The target was a cupin domain-containing protein from Reichenbachiellaceae.

Target sequence: MEVIRSIKSELIDSNRPIAKAIHKTDCGSTMCIGFNREMKLNEHVTHKPTTLLVLYGSIIYSEKAKTLQLDQLDQYKIPISMPHTVEAREDSMILLMQG

Starting nanobody, numbered sequentially along the chain: QVQLQESGGGLVQAGGSLRLSCAGSGRTSGIETMAWFRQAPGKEREFVSSILFEDDSIVYRDSVKGRFTIARDNAANAVYLQMNSLKPEDTAVYYCAAAEGADLYQYWGQGTQVTVSS

Predicted complex (target, then binder):
């Protein structure tokens, strides 16, 4: 079963974002996260260099004193150890690529 | 599923210390990261500290660096938070959380209250 379709199915009855791995090796990983409109990933940090890519939709990325709107196909490199949040402005799907 | 249980919270005077514990049970084999978060009344939940099991790399919120230490039990999916030099602004409910990937925390404990009086 394709990961993105599985995420979309699980979002129907979810009150929080759904995350699943698309690809994972010893050297890196790609995670996919789906959001219904207005869902939020609360403040957290990453332990590895991470690139966020918006597959579709629109999200608000916030860290420290910086807030960015990221739309479809926008990307952003998340600093290691930087507390940040992600909130969906509309139904959205993003990739987090680490490694 | 994974269940997380915090303990060790309580009332302490400013400058004092507390040690929080979090024990994981259930299907814990996929957990990659465990973390502590906290939420003060009227505020959003904020990150405190996390540890990645792969290489024991640790991240701390800037305001707790040098005062708090996260550690894990070598034999179990358990983490501890040693909190020293506590300040009234550290007063919050502390939550243990666990993630299976991407530092996306899927599992949460019920929280333990820490109150620091002046």
């Amino acid at each position: 079963m394709e990961v993105i379709r599985s995420i979309k199915s699980e979002l129907i009855d979810s009150n929080r974002p759904i995350a699943k791995a698309i690809h994972k090796t010893d050297c890196g990983s790609t995670m996919c996260i789906g959001f219904n409109r207005e869902m939020k990933l609360n403040e957290h940090v990453t332990h590895k260099p991470t690139t966020l890519l918006v597959l579709y939709g629109s999200i608000i990325y916030s860290e420290k004193a910086k807030t960015l709107q990221l739309d479809q196909l926008d990307q952003y490199k998340i600093p290691i150890s930087m507390p940040h949040t992600v909130e969906a402005r509309e139904d959205s799907m993003i990739l987090l690529m680490q490694g | 599923q994974v269940q997380l249980q915090e303990s060790g919270g309580g009332l302490v005077q400013a400058g004092g210390s507390l040690r929080l514990s979090c024990a994981g049970s259930g299907r814990t084999s996929g957990i990659e990261t465990m973390a502590w978060f906290r939420q003060a009344p009227g505020k959003e939940r904020e990150f405190v500290s996390s540890i990645l099991f792969e290489d024991d790399s640790i991240v701390y919120r800037d305001s707790v660096k040098g005062r708090f230490t996260i550690a894990r039990d070598n034999a179990a999916n358990a983490v501890y938070l040693q909190m020293n030099s506590l300040k009234p602004e550290d007063t919050a409910v502390y939550y243990c959380a666990a993630a299976e990937g991407a530092d996306l925390y899927q599992y949460w404990g019920q929280g333990t209250q820490v109150t620091v009086s002046s």

All structures and binding outcomes here were computed, and none was measured experimentally.

The first design made the substitution L52→Y in the binder's CDR2, where the leucine packed against target H47. The predicted verdict was that binding worsened. No reliable bound structure emerged, so new contacts could not be assigned. The larger, rigid ring may have been hard to accommodate beside the histidine.

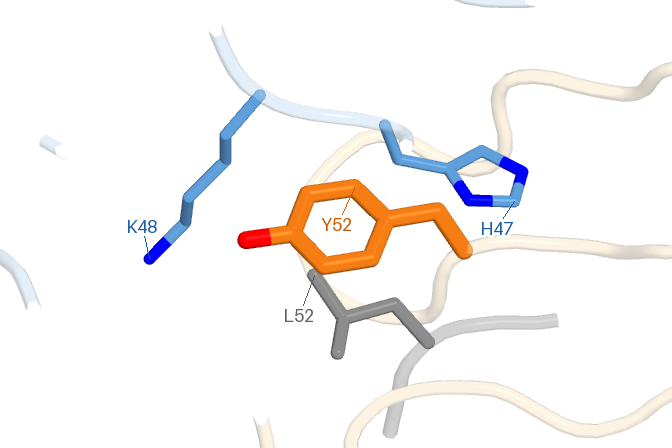
L52→Y near target H47 and K48, with the old side chain gray, the new one orange and target residues blue. Here and below, any dashes link polar atoms that lie close in one sampled model; a bond that most other predictions lack is treated as absent in the text.

In the binder's CDR3, D103→R replaced an aspartate that lay against target V45 and T46 and hydrogen-bonded to the backbone of H47. For predicted binding, this was severely detrimental. The complex could not be modelled with confidence. Arginine is long and donates hydrogen bonds, so it probably could not stand in for a short acceptor.

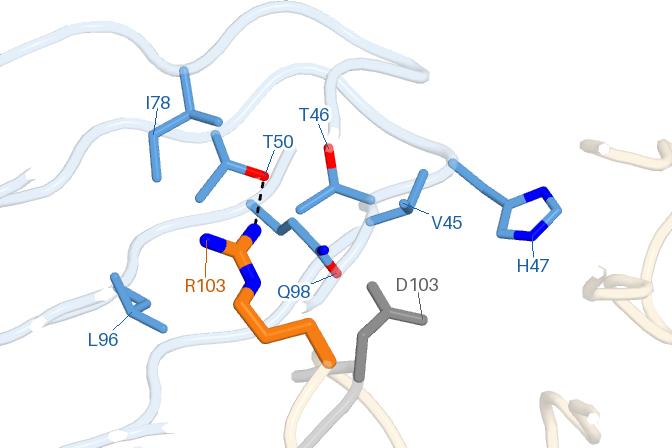
D103→R with target V45, T46, H47 and their neighbours.

The next design combined S50→A, V59→A and Y105→F. Binder S50 had packed against and hydrogen-bonded to target H47, V59 had touched target V45, H47 and S81, and Y105 had no lasting contact. As a result of these substitutions, much predicted affinity was lost. The binding mode became uncertain. Thinner packing around H47 was a plausible cause, though no single substitution could be blamed.

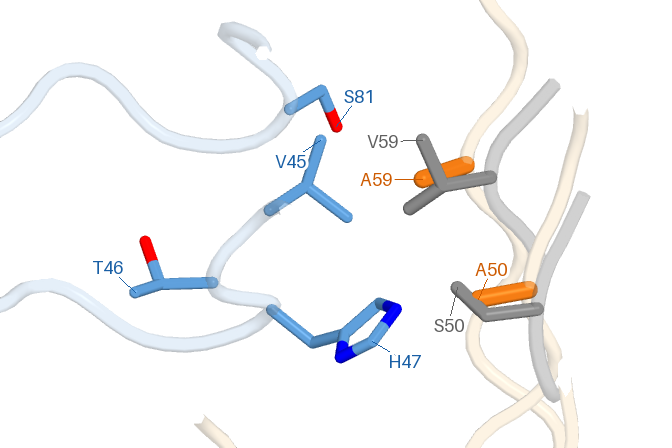
V59→A and S50→A beside target V45, T46, H47 and S81.

V59→L alone lengthened the binder's CDR2 side chain facing target V45, H47 and S81. The computed verdict was improved binding, and this design became the template, the best so far and the basis for further substitutions. Leucine kept H47 and S81 but left V45, while binder D103 gained packing against H47. The histidine was perhaps more snugly enclosed.

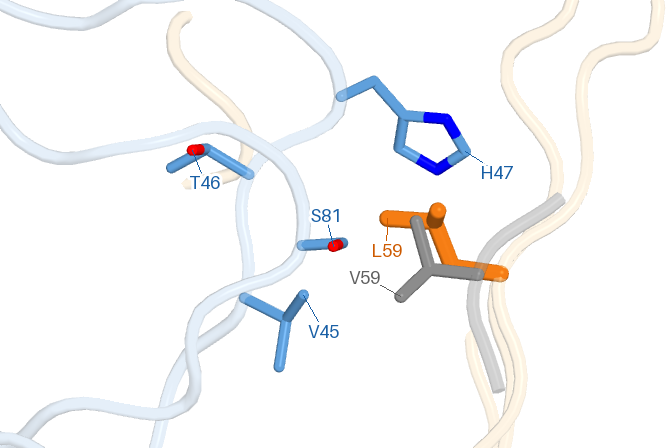
V59→L beside target V45, T46, H47 and S81.

L52→M, S57→M and L59→D were then made together in CDR2. All the original residues touched target H47, the leucines by packing and the serine by a hydrogen bond, and L59 also met target S81. For modelled binding, the combination was strongly detrimental. It gave no trustworthy complex. Losing a hydroxyl or placing a charge in a packing site could each have been costly, but their effects were not separated.

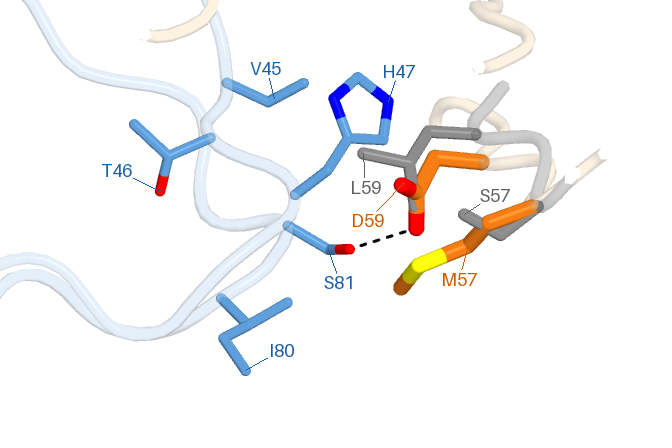
L59→D and S57→M near target V45, T46, H47, I80 and S81.

L59→G removed the binder side chain resting on target H47 and S81. As a result, predicted affinity fell. Glycine only grazed target V45 and H47. Binder S50 and D103 stopped packing against H47, and A102 lost target Q98. New contacts, from binder F47 to target H44 and from binder D62 to target K64, did not compensate. The leucine seemed to support its neighbours' packing as well as its own.

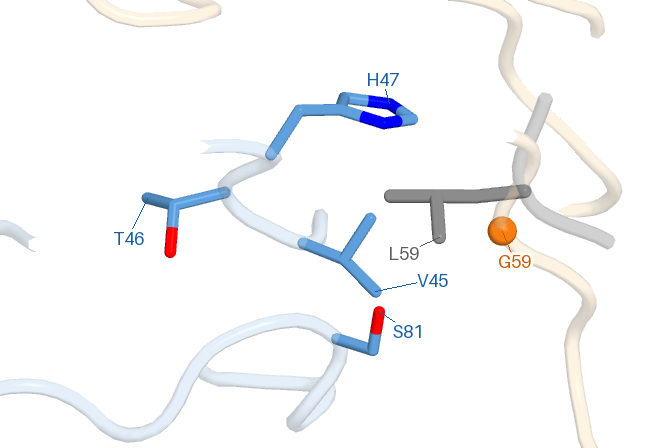
L59→G with target V45, T46, H47 and S81.

Another design joined L52→G, S57→H and G101→P. Binder L52 and S57 had engaged target H47, while G101 in CDR3 had only brushed target S29 and M31. The predicted verdict was that binding worsened sharply. No dependable docking arrangement was found. The CDR2 substitutions may have disturbed the contacts with H47, and proline may have constrained CDR3, but the cause remained unresolved.

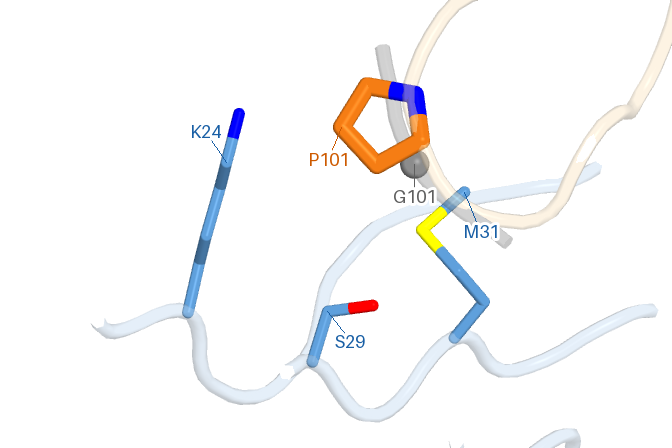
G101→P near target K24, S29 and M31.

A102→M enlarged a binder CDR3 residue that touched target M31 and Q98. For predicted binding, the substitution was beneficial, and it entered the template. Methionine kept those partners and reached target L96 and M97. Its flexible, nonpolar chain probably filled space on these strands that alanine left empty, outweighing the loss of binder D103's hydrogen bond to Q98 and L104's contact with target A19.

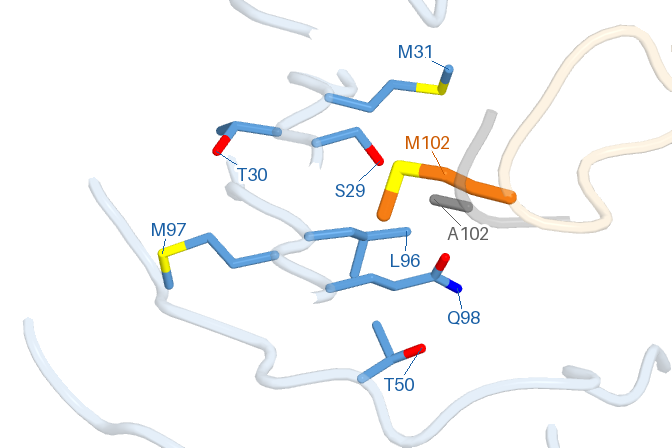
A102→M among target S29, T30, M31, L96, M97 and Q98.

I51→V shortened a binder CDR2 residue that scarcely reached target H47. Predicted affinity was neither gained nor lost, and the template kept isoleucine. Valine made the same marginal contact, suggesting that the missing carbon had contributed little to the interface.

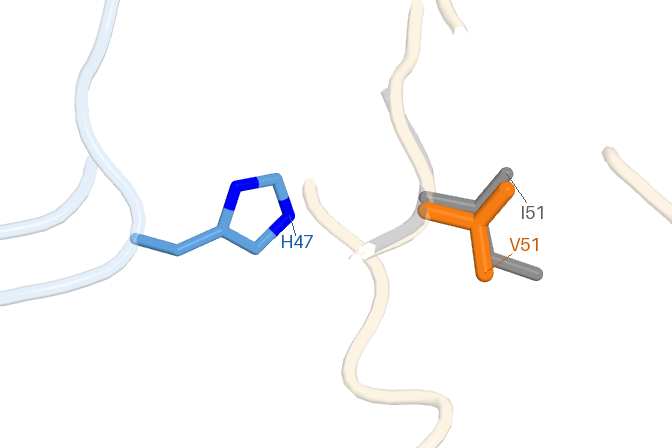
I51→V near target H47.

E32→A, L59→F and G101→L came as a set. Binder E32 in CDR1 had formed a salt bridge with target K24, L59 had packed on target H47 and S81, and G101 had grazed target M31. The computed verdict was far worse binding. Phenylalanine added target V45 and I80, and the new leucine lay against target A21, K24 and M31, but the salt bridge disappeared. Binder M102 traded target M97 for T30, and L104 lost target L96. Crowding K24 while removing its charged partner may have hurt, although no substitution was isolated. Added contacts did not guarantee a better design.

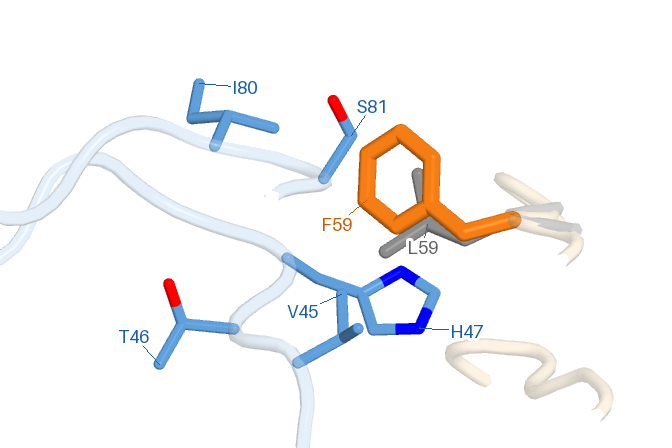
L59→F beside target V45, T46, H47, I80 and S81.

Q106→E put a negative charge on a binder CDR3 residue that only skimmed target R16. For expected binding, it was neutral, and it was not kept. Glutamate found no steady partner, although binder M102 picked up target T30. An opposite charge nearby apparently offered little unless a salt bridge actually formed.

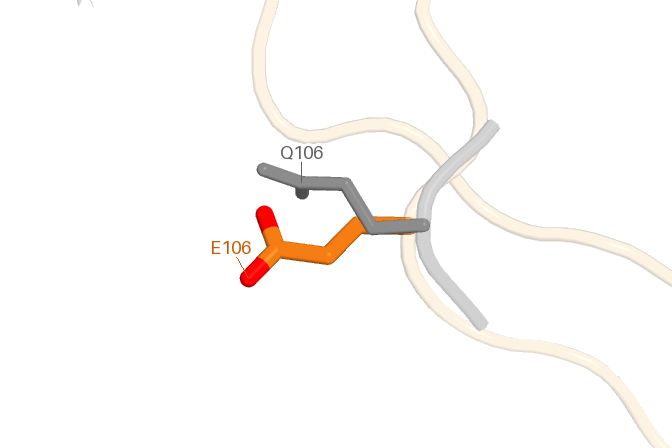
Q106→E, with no target residue close enough to be drawn.

L104→F introduced a ring where the binder's CDR3 leucine met target M31, I33 and L96. As a result, predicted affinity was gained, and the template took on F104. Phenylalanine retained M31 and I33, gave up L96 and added target A19 and L41. Its broad face probably covered this hydrophobic patch better. Binder M102 also reached target T30, and binder E46 no longer sat close to the like-charged target E43, which may have helped.

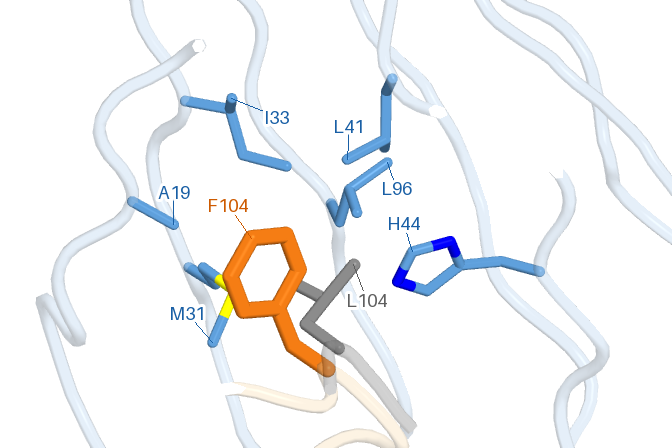
L104→F among target A19, M31, I33, L41, H44 and L96.

M102→A restored the binder's original residue in place of a methionine now spanning target S29, T30, M31, L96, M97 and Q98. The predicted verdict was weaker binding. Alanine packed only on M31 and Q98, with a backbone hydrogen bond to S29. Binder G30, D103 and Y105 gained hydrogen bonds to target K24, Q98 and H44, respectively, but these apparently could not replace methionine's packing.

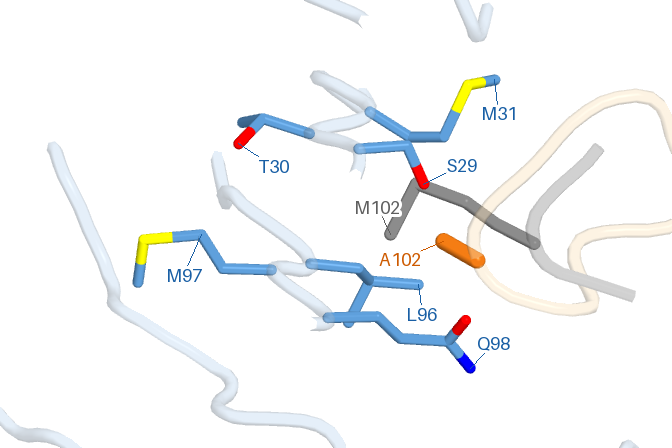
M102→A with target S29, T30, M31, L96, M97 and Q98.

M102→N put a shorter, polar side chain against the same target strands, S29 to M31 and L96 to Q98. For modelled binding, this was detrimental, so methionine stayed. Asparagine hydrogen-bonded to target S29 and the backbone of L96, but packed only against M31 and Q98. Together with the alanine result, this suggested that the site rewarded nonpolar reach over hydrogen bonding.

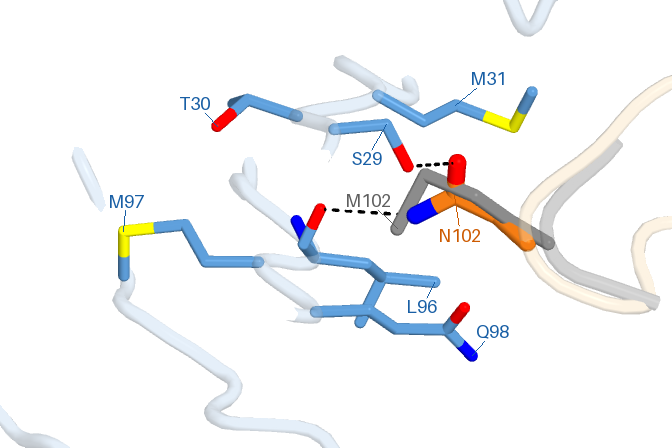
M102→N with target S29, T30, M31, L96, M97 and Q98.

G101→D, F104→Y and Q106→R changed CDR3 together. Binder G101 had lightly touched target K24 and M31, F104 had covered target A19, M31, I33 and L41, and Q106 had no stable contact. As a result, computed affinity rose, and all three joined the template. Aspartate packed against K24, formed a salt bridge with it and hydrogen-bonded to target S29. Tyrosine preserved the ring's contacts, and arginine hydrogen-bonded to the backbone of A19. Polar links around the hydrophobic patch probably helped, though the credit belonged to the set.

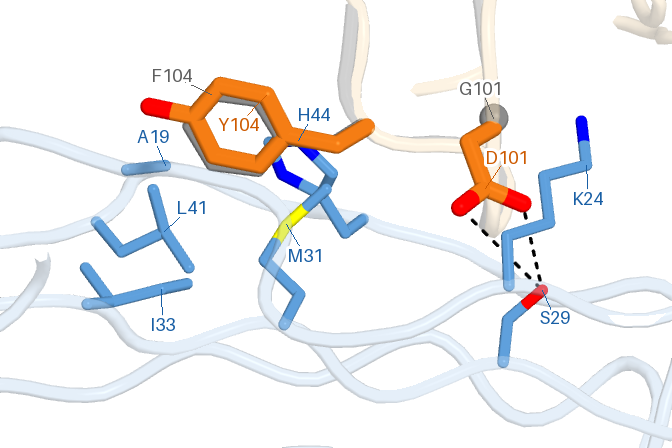
F104→Y and G101→D near target A19, K24, S29, M31, I33, L41 and H44.

S50→G removed a binder CDR2 side chain that packed against and hydrogen-bonded to target H47. The predicted verdict was that binding held steady, and the template kept serine. Glycine bonded to H47 through its backbone, binder S57 switched from its side chain to its backbone to do likewise, and binder D103 gained a hydrogen bond to the histidine. This rearrangement seemed to make up for the missing hydroxyl.

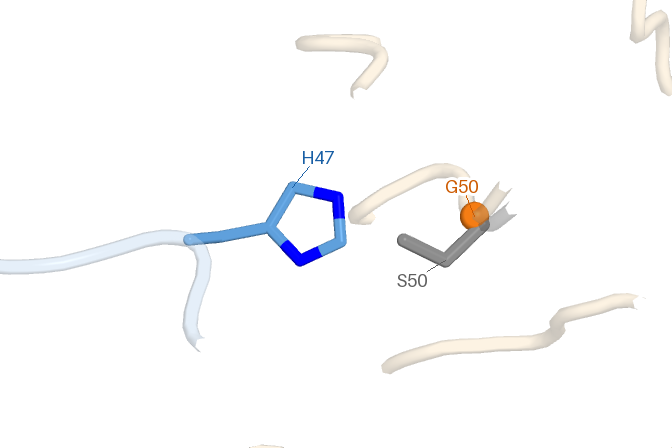
S50→G beside target H47.

The best design overall carried V59→L, G101→D, A102→M, L104→Y and Q106→R. Its interface was modelled with confidence, and it was predicted to bind far better than the starting nanobody.

Final sequence: QVQLQESGGGLVQAGGSLRLSCAGSGRTSGIETMAWFRQAPGKEREFVSSILFEDDSILYRDSVKGRFTIARDNAANAVYLQMNSLKPEDTAVYYCAAAEDMDYYRYWGQGTQVTVSS

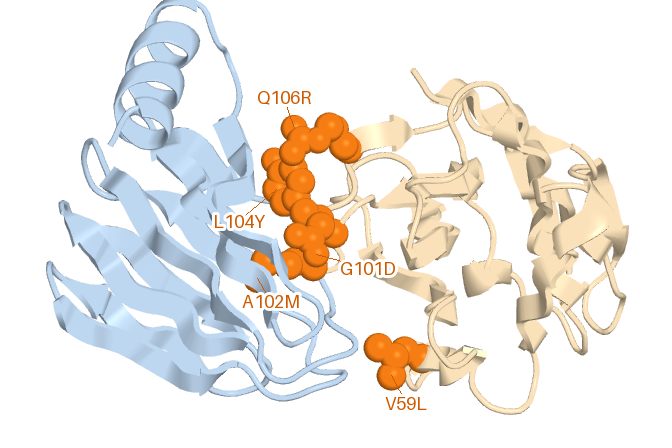
The whole final complex, with the target pale blue, the binder pale orange and side chains that differ from the start as orange spheres.

For this target, the predictions favored close packing in two regions. Around target H47, they favored leucines at binder positions 52 and 59 and a short hydrogen-bond acceptor, aspartate, at 103. Binder S57 added a hydrogen bond, while position 50 accepted serine or glycine. On the strands around target M31, they favored a long, flexible, nonpolar side chain at binder 102 and an aromatic ring at 104.

Charged and polar pairs completed the modelled interface. Binder E32 and D101 met target K24, binder E54 met target K48, framework E44 and R61 met target K40 and E43, and binder R106 reached the backbone of target A19. None of these pairs was tested alone.

The predictions argued against tyrosine at binder 52, glycine at 59, alanine or asparagine at 102 and, especially, arginine at 103. Every design that altered several binder side chains around target H47 at once also fared far worse, so that site appeared best suited to modest, single substitutions.